Designing a minibinder against a DUF493 domain-containing protein

How does a helical binder cover a surface that mixes greasy side chains, charged lysines and exposed backbone? Burying hydrocarbon is generally favorable, but a polar group that loses its water needs a new partner. This site on a DUF493 domain-containing protein poses both problems, across strands, loops and helices.

Target sequence: MTDKSDAFYKKLKSQLADTALWPTEYLYKFIIPADEDKVKEIHTIFNDMGAVINTKASSKGTYSSVSVNVKMKNPDAVIAKYKEVGEKIEGVISL

Starting 84-residue minibinder: NPEANMERLEELLFYTMKSAENENPKKLDKYLSQVVVLAKFMDKKEVKRALEKLRDQAEMRLKARGSKKEKELMAIFNKQIGLL

Backbone model:
């Protein structure tokens, strides 16, 4: 984890703490290259969390939009999942 | 139509990131300018936040691989984000 990555996540943590009382339902939105294995990996990453995962393929089939609605304990837990997704899923865009 | 606008935004953000990862300033600027135009029909604050997140993700990836174009590509992001 580089100093730039640390600064990015520190800013995100502050924003999450300011906008909600924790624990709360959190909505992740990911855009990933079209790849069945990448979608399966998202399901694995959020396994056993009671997450509701919806996947929509783009009209041309070049990428998938994946939403994950899940109750998160605190901002650190949210960031840990962003880090895990970014580490495990090549080409992911986290919105 | 809001759903169509959101689908178009996702498409543009995908190709924006691909252009940044391919280190192509001309295509990056092209897709970003299209996002700026689309933002006129959407919540500009939401679009700006999405572009800032995309820029930060691109920056991390370009720095991690030692891209010599990283600063040029970031300047293009910041120019276009500044229009919102």

Every structure and binding outcome here comes from computer modelling of the complex, not from measurement.

At the start, binder helix 1 lies against target I31, Y63, S65, I93 and L95. Helix 3 meets target S5, F8 and the stretch from V92 to L95. Mutations are always in the binder, and each mutant is built on and compared with the running best, initially the starting design.

1. Q: What does L13M+L54R do? A: Predicted binding is far weaker. L13 in helix 1 normally rests on target L95, and L54 in helix 3 on target I93. The mutant cannot be placed reliably, so its contacts are unknown. A charged arginine plausibly suits this greasy patch poorly, but neither mutation is tested alone.

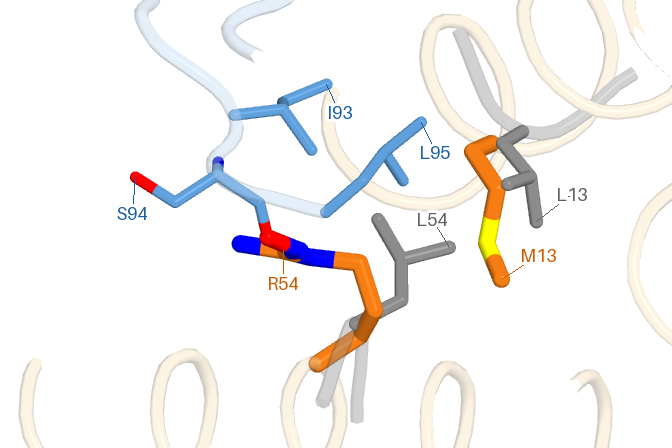
L13M+L54R near target I93, S94 and L95, with old side chains gray, new ones orange and target residues blue. Each close-up shows one of several predicted models, with close polar atoms joined by dashes; the text goes by what most predictions agree on, which may be fewer bonds.

2. Q: How does E11I+Q57Y fare? A: It underperforms badly in silico, with no trustworthy pose. E11 in helix 1 has a backbone hydrogen bond with target Y63, and Q57 in helix 3 bonds to the backbone of target S94. A bulky tyrosine may fail to reproduce glutamine's bond, though E11I could also contribute.

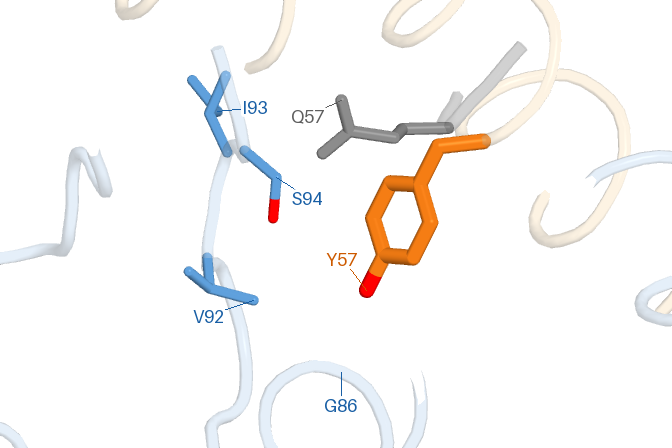
Q57Y beside target V92, I93 and S94.

3. Q: What about K53M, in helix 3? A: Predicted binding is much stronger, and this mutant becomes the running best. Lysine lies against target L95, while methionine keeps that contact and also reaches target Y82. A flexible, uncharged chain probably fills this hydrophobic spot without the cost of burying a charge.

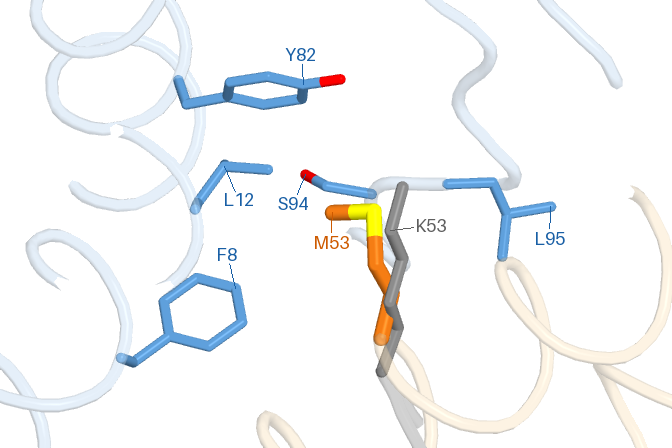
K53M among target F8, L12, Y82 and L95.

4. Q: What follows from Y15E+M53K? A: The mutant underperforms by a wide margin in silico. Restoring lysine loses target Y82, and E15 in helix 1 gives up tyrosine's faint touch on target T62. Given mutant 3, the reversal at 53 is probably explanation enough, leaving the effect of Y15E unknown.

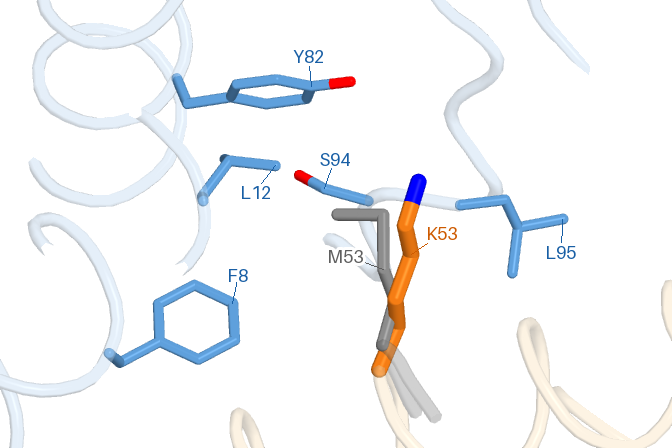
M53K with target F8, L12, Y82 and L95.

5. Q: How does E21K+K63I compare? A: Predicted binding is much weaker. Position 21 in helix 1 has no lasting target contact with either charge. In helix 3, K63 leans on target K4, whereas I63 only grazes target T2. Binder M53 adds a contact with target S94. These small changes do not explain so large a loss.

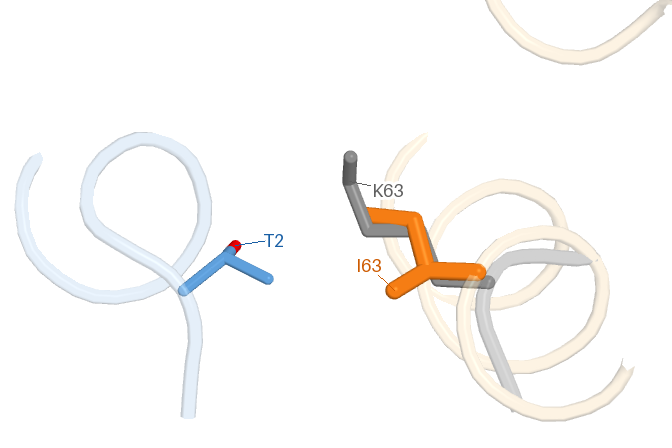
K63I near target T2, with the old binder laid onto the new pose.

6. Q: What is the effect of M17Q, in helix 1? A: It greatly underperforms in silico. Methionine sits on target I93. Glutamine still touches it and adds a hydrogen bond to the backbone of target G91. Other contacts appear too, but binder F14 loses target I31 and binder M53 loses target L95. The polar amide seems to unsettle the surrounding hydrophobic packing by more than its bond repays.

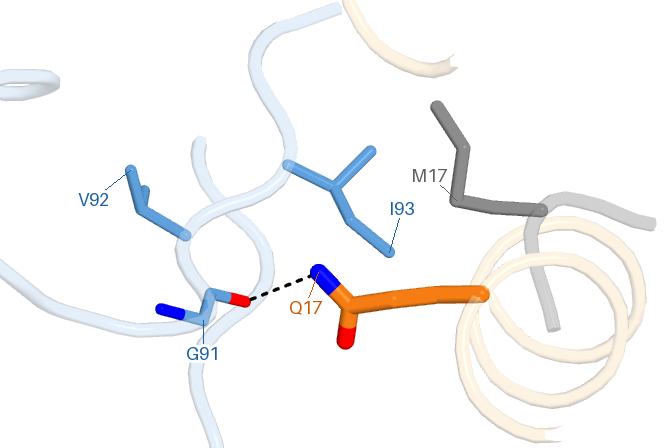
M17Q beside target G91, V92 and I93.

7. Q: Where does E10Y+Q57S land? A: Predicted binding is far weaker, and no dependable pose emerges. E10 in helix 1 lies on target I31 and hydrogen-bonds to target S65, while Q57 touches target F8 and bonds to target S94. Tyrosine may be too large for the first role, or serine too short for the second.

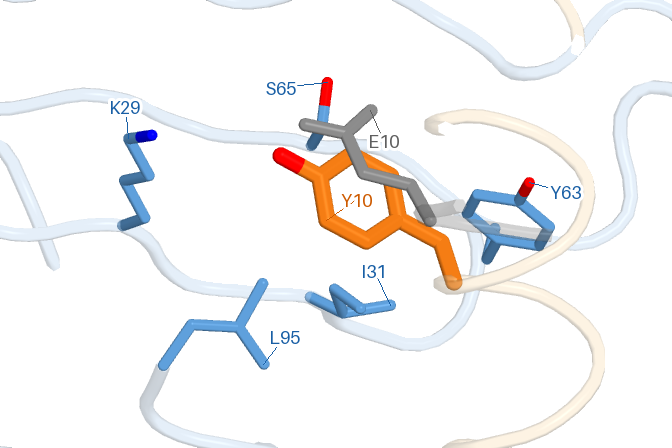
E10Y with target K29, I31, Y63 and S65.

8. Q: What happens with M6W+E10P, both in helix 1? A: Predicted binding is weaker. Position 6 only brushes target K29, before and after. Proline retains the contact with target I31, which binder L13 now also reaches, but its side chain cannot hydrogen-bond to target S65. That missing bond, or strain in the helix, could be responsible.

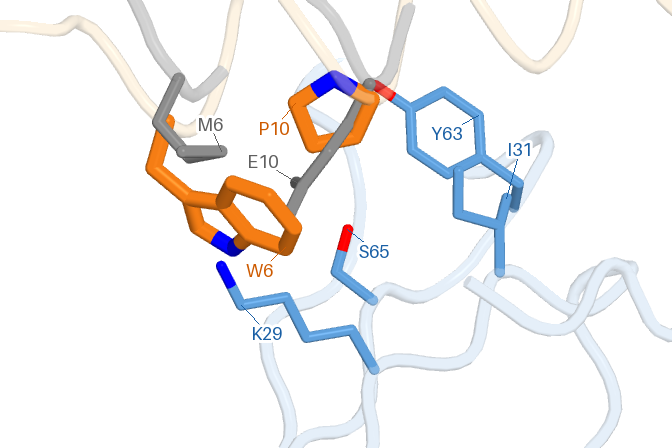
M6W+E10P near target K29, I31 and S65.

9. Q: How does E11W+R61P perform? A: In silico, it underperforms severely. Neither new residue holds on to the target, so the backbone hydrogen bonds with target Y63 and V92 disappear. Binder E10 also slips off target I31, and binder L54 off target I93. Proline may distort helix 3, but the two mutations cannot be separated.

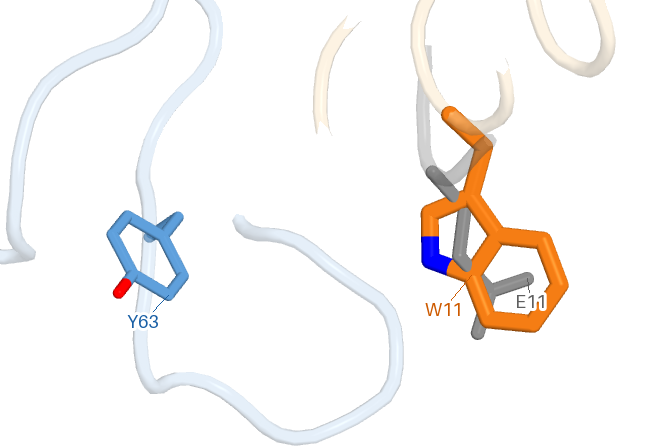
E11W beside target Y63.

10. Q: What does M53H+Q57S bring? A: Much weaker predicted binding. Histidine leaves target L95 but contacts target F8, Y9, Y82 and S94, hydrogen-bonding to Y9 and the S94 backbone. Serine keeps none of glutamine's contacts, and binder M60 and K63 lose target S5 and K4, respectively. The new bonds apparently fail to offset looser packing along helix 3.

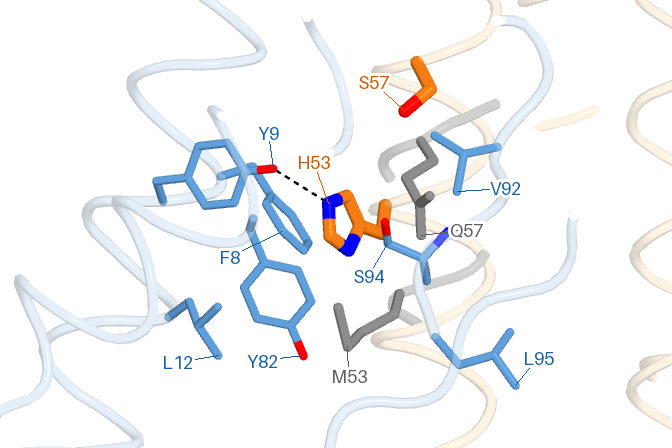
M53H+Q57S among target F8, Y9, Y82 and S94.

11. Q: How about E10D+L54V? A: It outperforms the running best in silico and replaces it. Aspartate preserves the contact with target I31 and the bond to target S65, and adds a salt bridge with target K29. Valine only skims target I93 and L95, where leucine sat firmly on I93. The shorter acid's charge pairing is the likelier benefit, though it is not isolated.

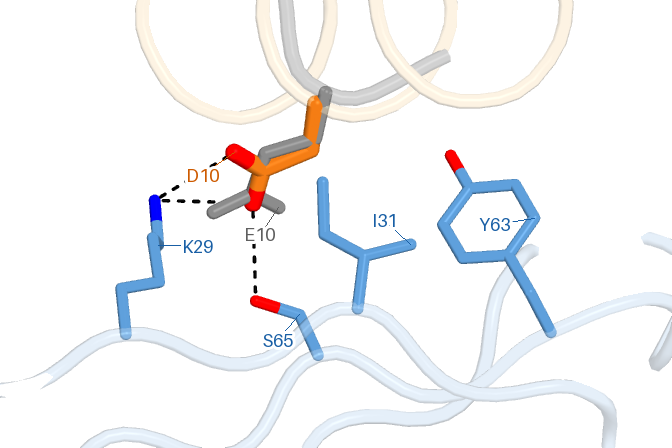
E10D with target K29, I31, Y63 and S65.

12. Q: What comes of L13I? A: Predicted binding is essentially unchanged, so L13 stays. Leucine touches target L95, and its branched isomer also reaches target I31 and I93. Both seem to suit this hydrophobic surface, and additional contacts need not mean a better design.

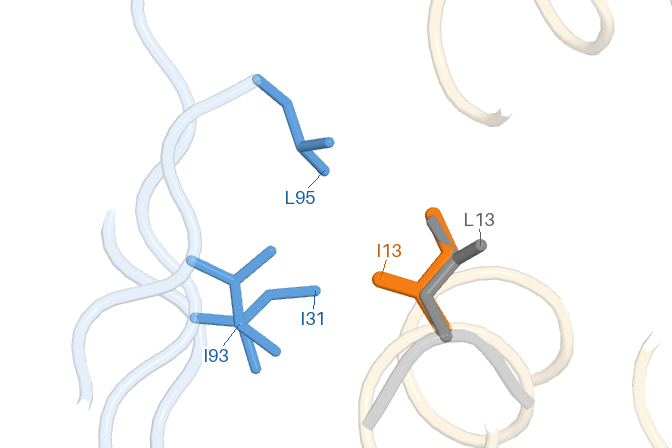
L13I beside target I31, I93 and L95.

13. Q: What if D10N+E11Q turns neighboring acids into amides? A: Predicted binding becomes far weaker, and the binder adopts a different pose. N10 loses target K29, I31 and S65, merely grazing target V92 and I93. Q11 leaves target Y63 for F8. Negative charge here may help orient helix 1.

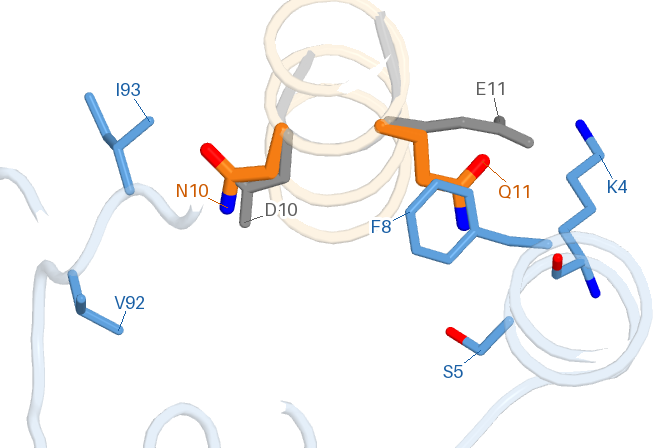
D10N+E11Q near target F8, V92 and I93, with the old binder laid onto the new pose.

14. Q: How does M6V+Q57L do? A: This mutant underperforms in silico. Position 6 remains at the fringe of target K29. Leucine settles on target I93, giving up glutamine's contacts with target F8 and S94. Having no amide, it cannot bond to the S94 backbone, a likely source of the loss.

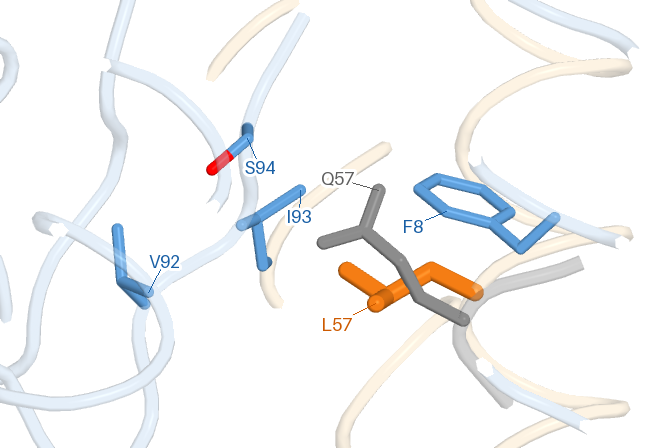
Q57L among target F8, I93 and S94.

15. Q: What results from V54W+R55I, in helix 3? A: Predicted binding is much weaker. Tryptophan presses on target I93 more than valine does, and I55 removes a positive charge close to target K11. Yet the pose shifts, separating binder D10 from target S65, binder F14 from target I31, and binder R49 from target Y26. The large ring may push the binder out of position, although R55I could share the blame.

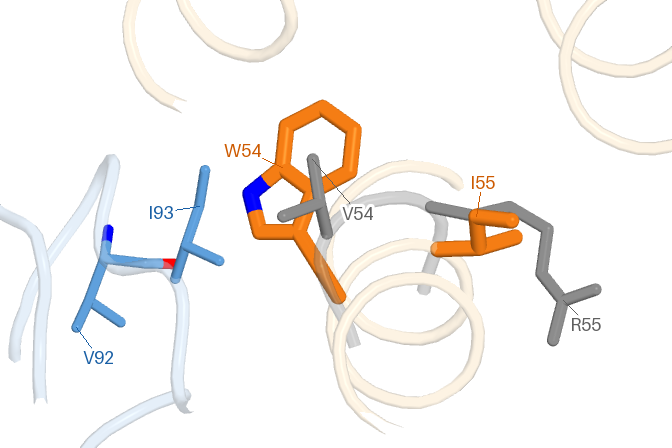
V54W+R55I near target V92 and I93, with the old binder laid onto the new pose.

16. Q: What does M60I+K63I do, in helix 3? A: Predicted binding is stronger, and both mutations are kept. Like methionine, I60 lies against target K4, S5 and F8. I63 retains target K4 and adds target M1. Removing a positive charge beside K4 may help, as may a less flexible chain at 60. K63I also appears in the much poorer mutant 5, so it cannot take the credit alone.

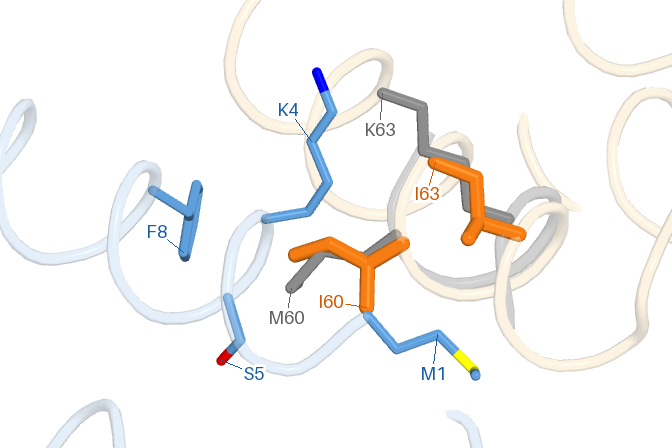
M60I+K63I beside target M1, K4, S5 and F8.

The overall best is mutant 16, which carries E10D+K53M+L54V+M60I+K63I. Its interface is modelled with confidence, and its predicted binding is far stronger than the starting design's.

Final sequence: NPEANMERLDELLFYTMKSAENENPKKLDKYLSQVVVLAKFMDKKEVKRALEMVRDQAEIRLIARGSKKEKELMAIFNKQIGLL

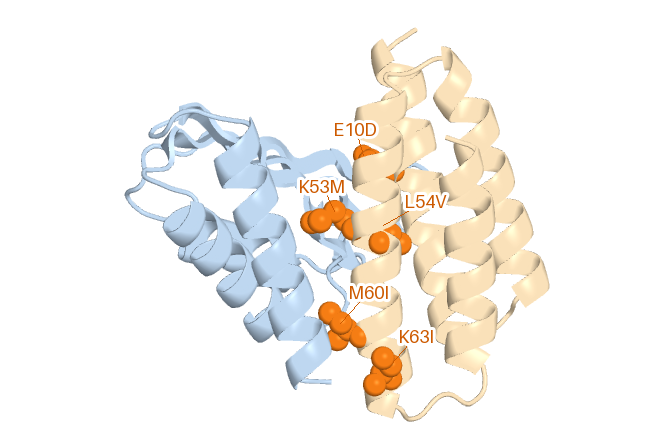
The final complex, with the target pale blue, the binder pale orange and side chains that differ from the start as orange spheres.

What does this target want? On binder helix 1, the predictions favor an acid at 10, with aspartate reaching both target K29 and S65. Hydrophobic residues at 13, 14 and 17 cover target L95, I31, Y63 and I93. Binder E7 pairs with target K56, and binder E11 keeps its backbone bond with target Y63.

On helix 3, they favor methionine at 53, which ends up against target F8, L12 and L95, and a modest aliphatic residue at 54. Binder Q57 and R61 satisfy the target backbone at S94 and V92, while isoleucines at 60 and 63 together cover the target's N-terminal region. Binder D56 and E59 form salt bridges with target K11 and K4.

The clearest things to avoid are lysine at 53 and glutamine at 17. Paired mutations also argue, less directly, against removing the acid at 10, replacing E11 or Q57, placing arginine or tryptophan at 54, and putting proline at 10 or 61.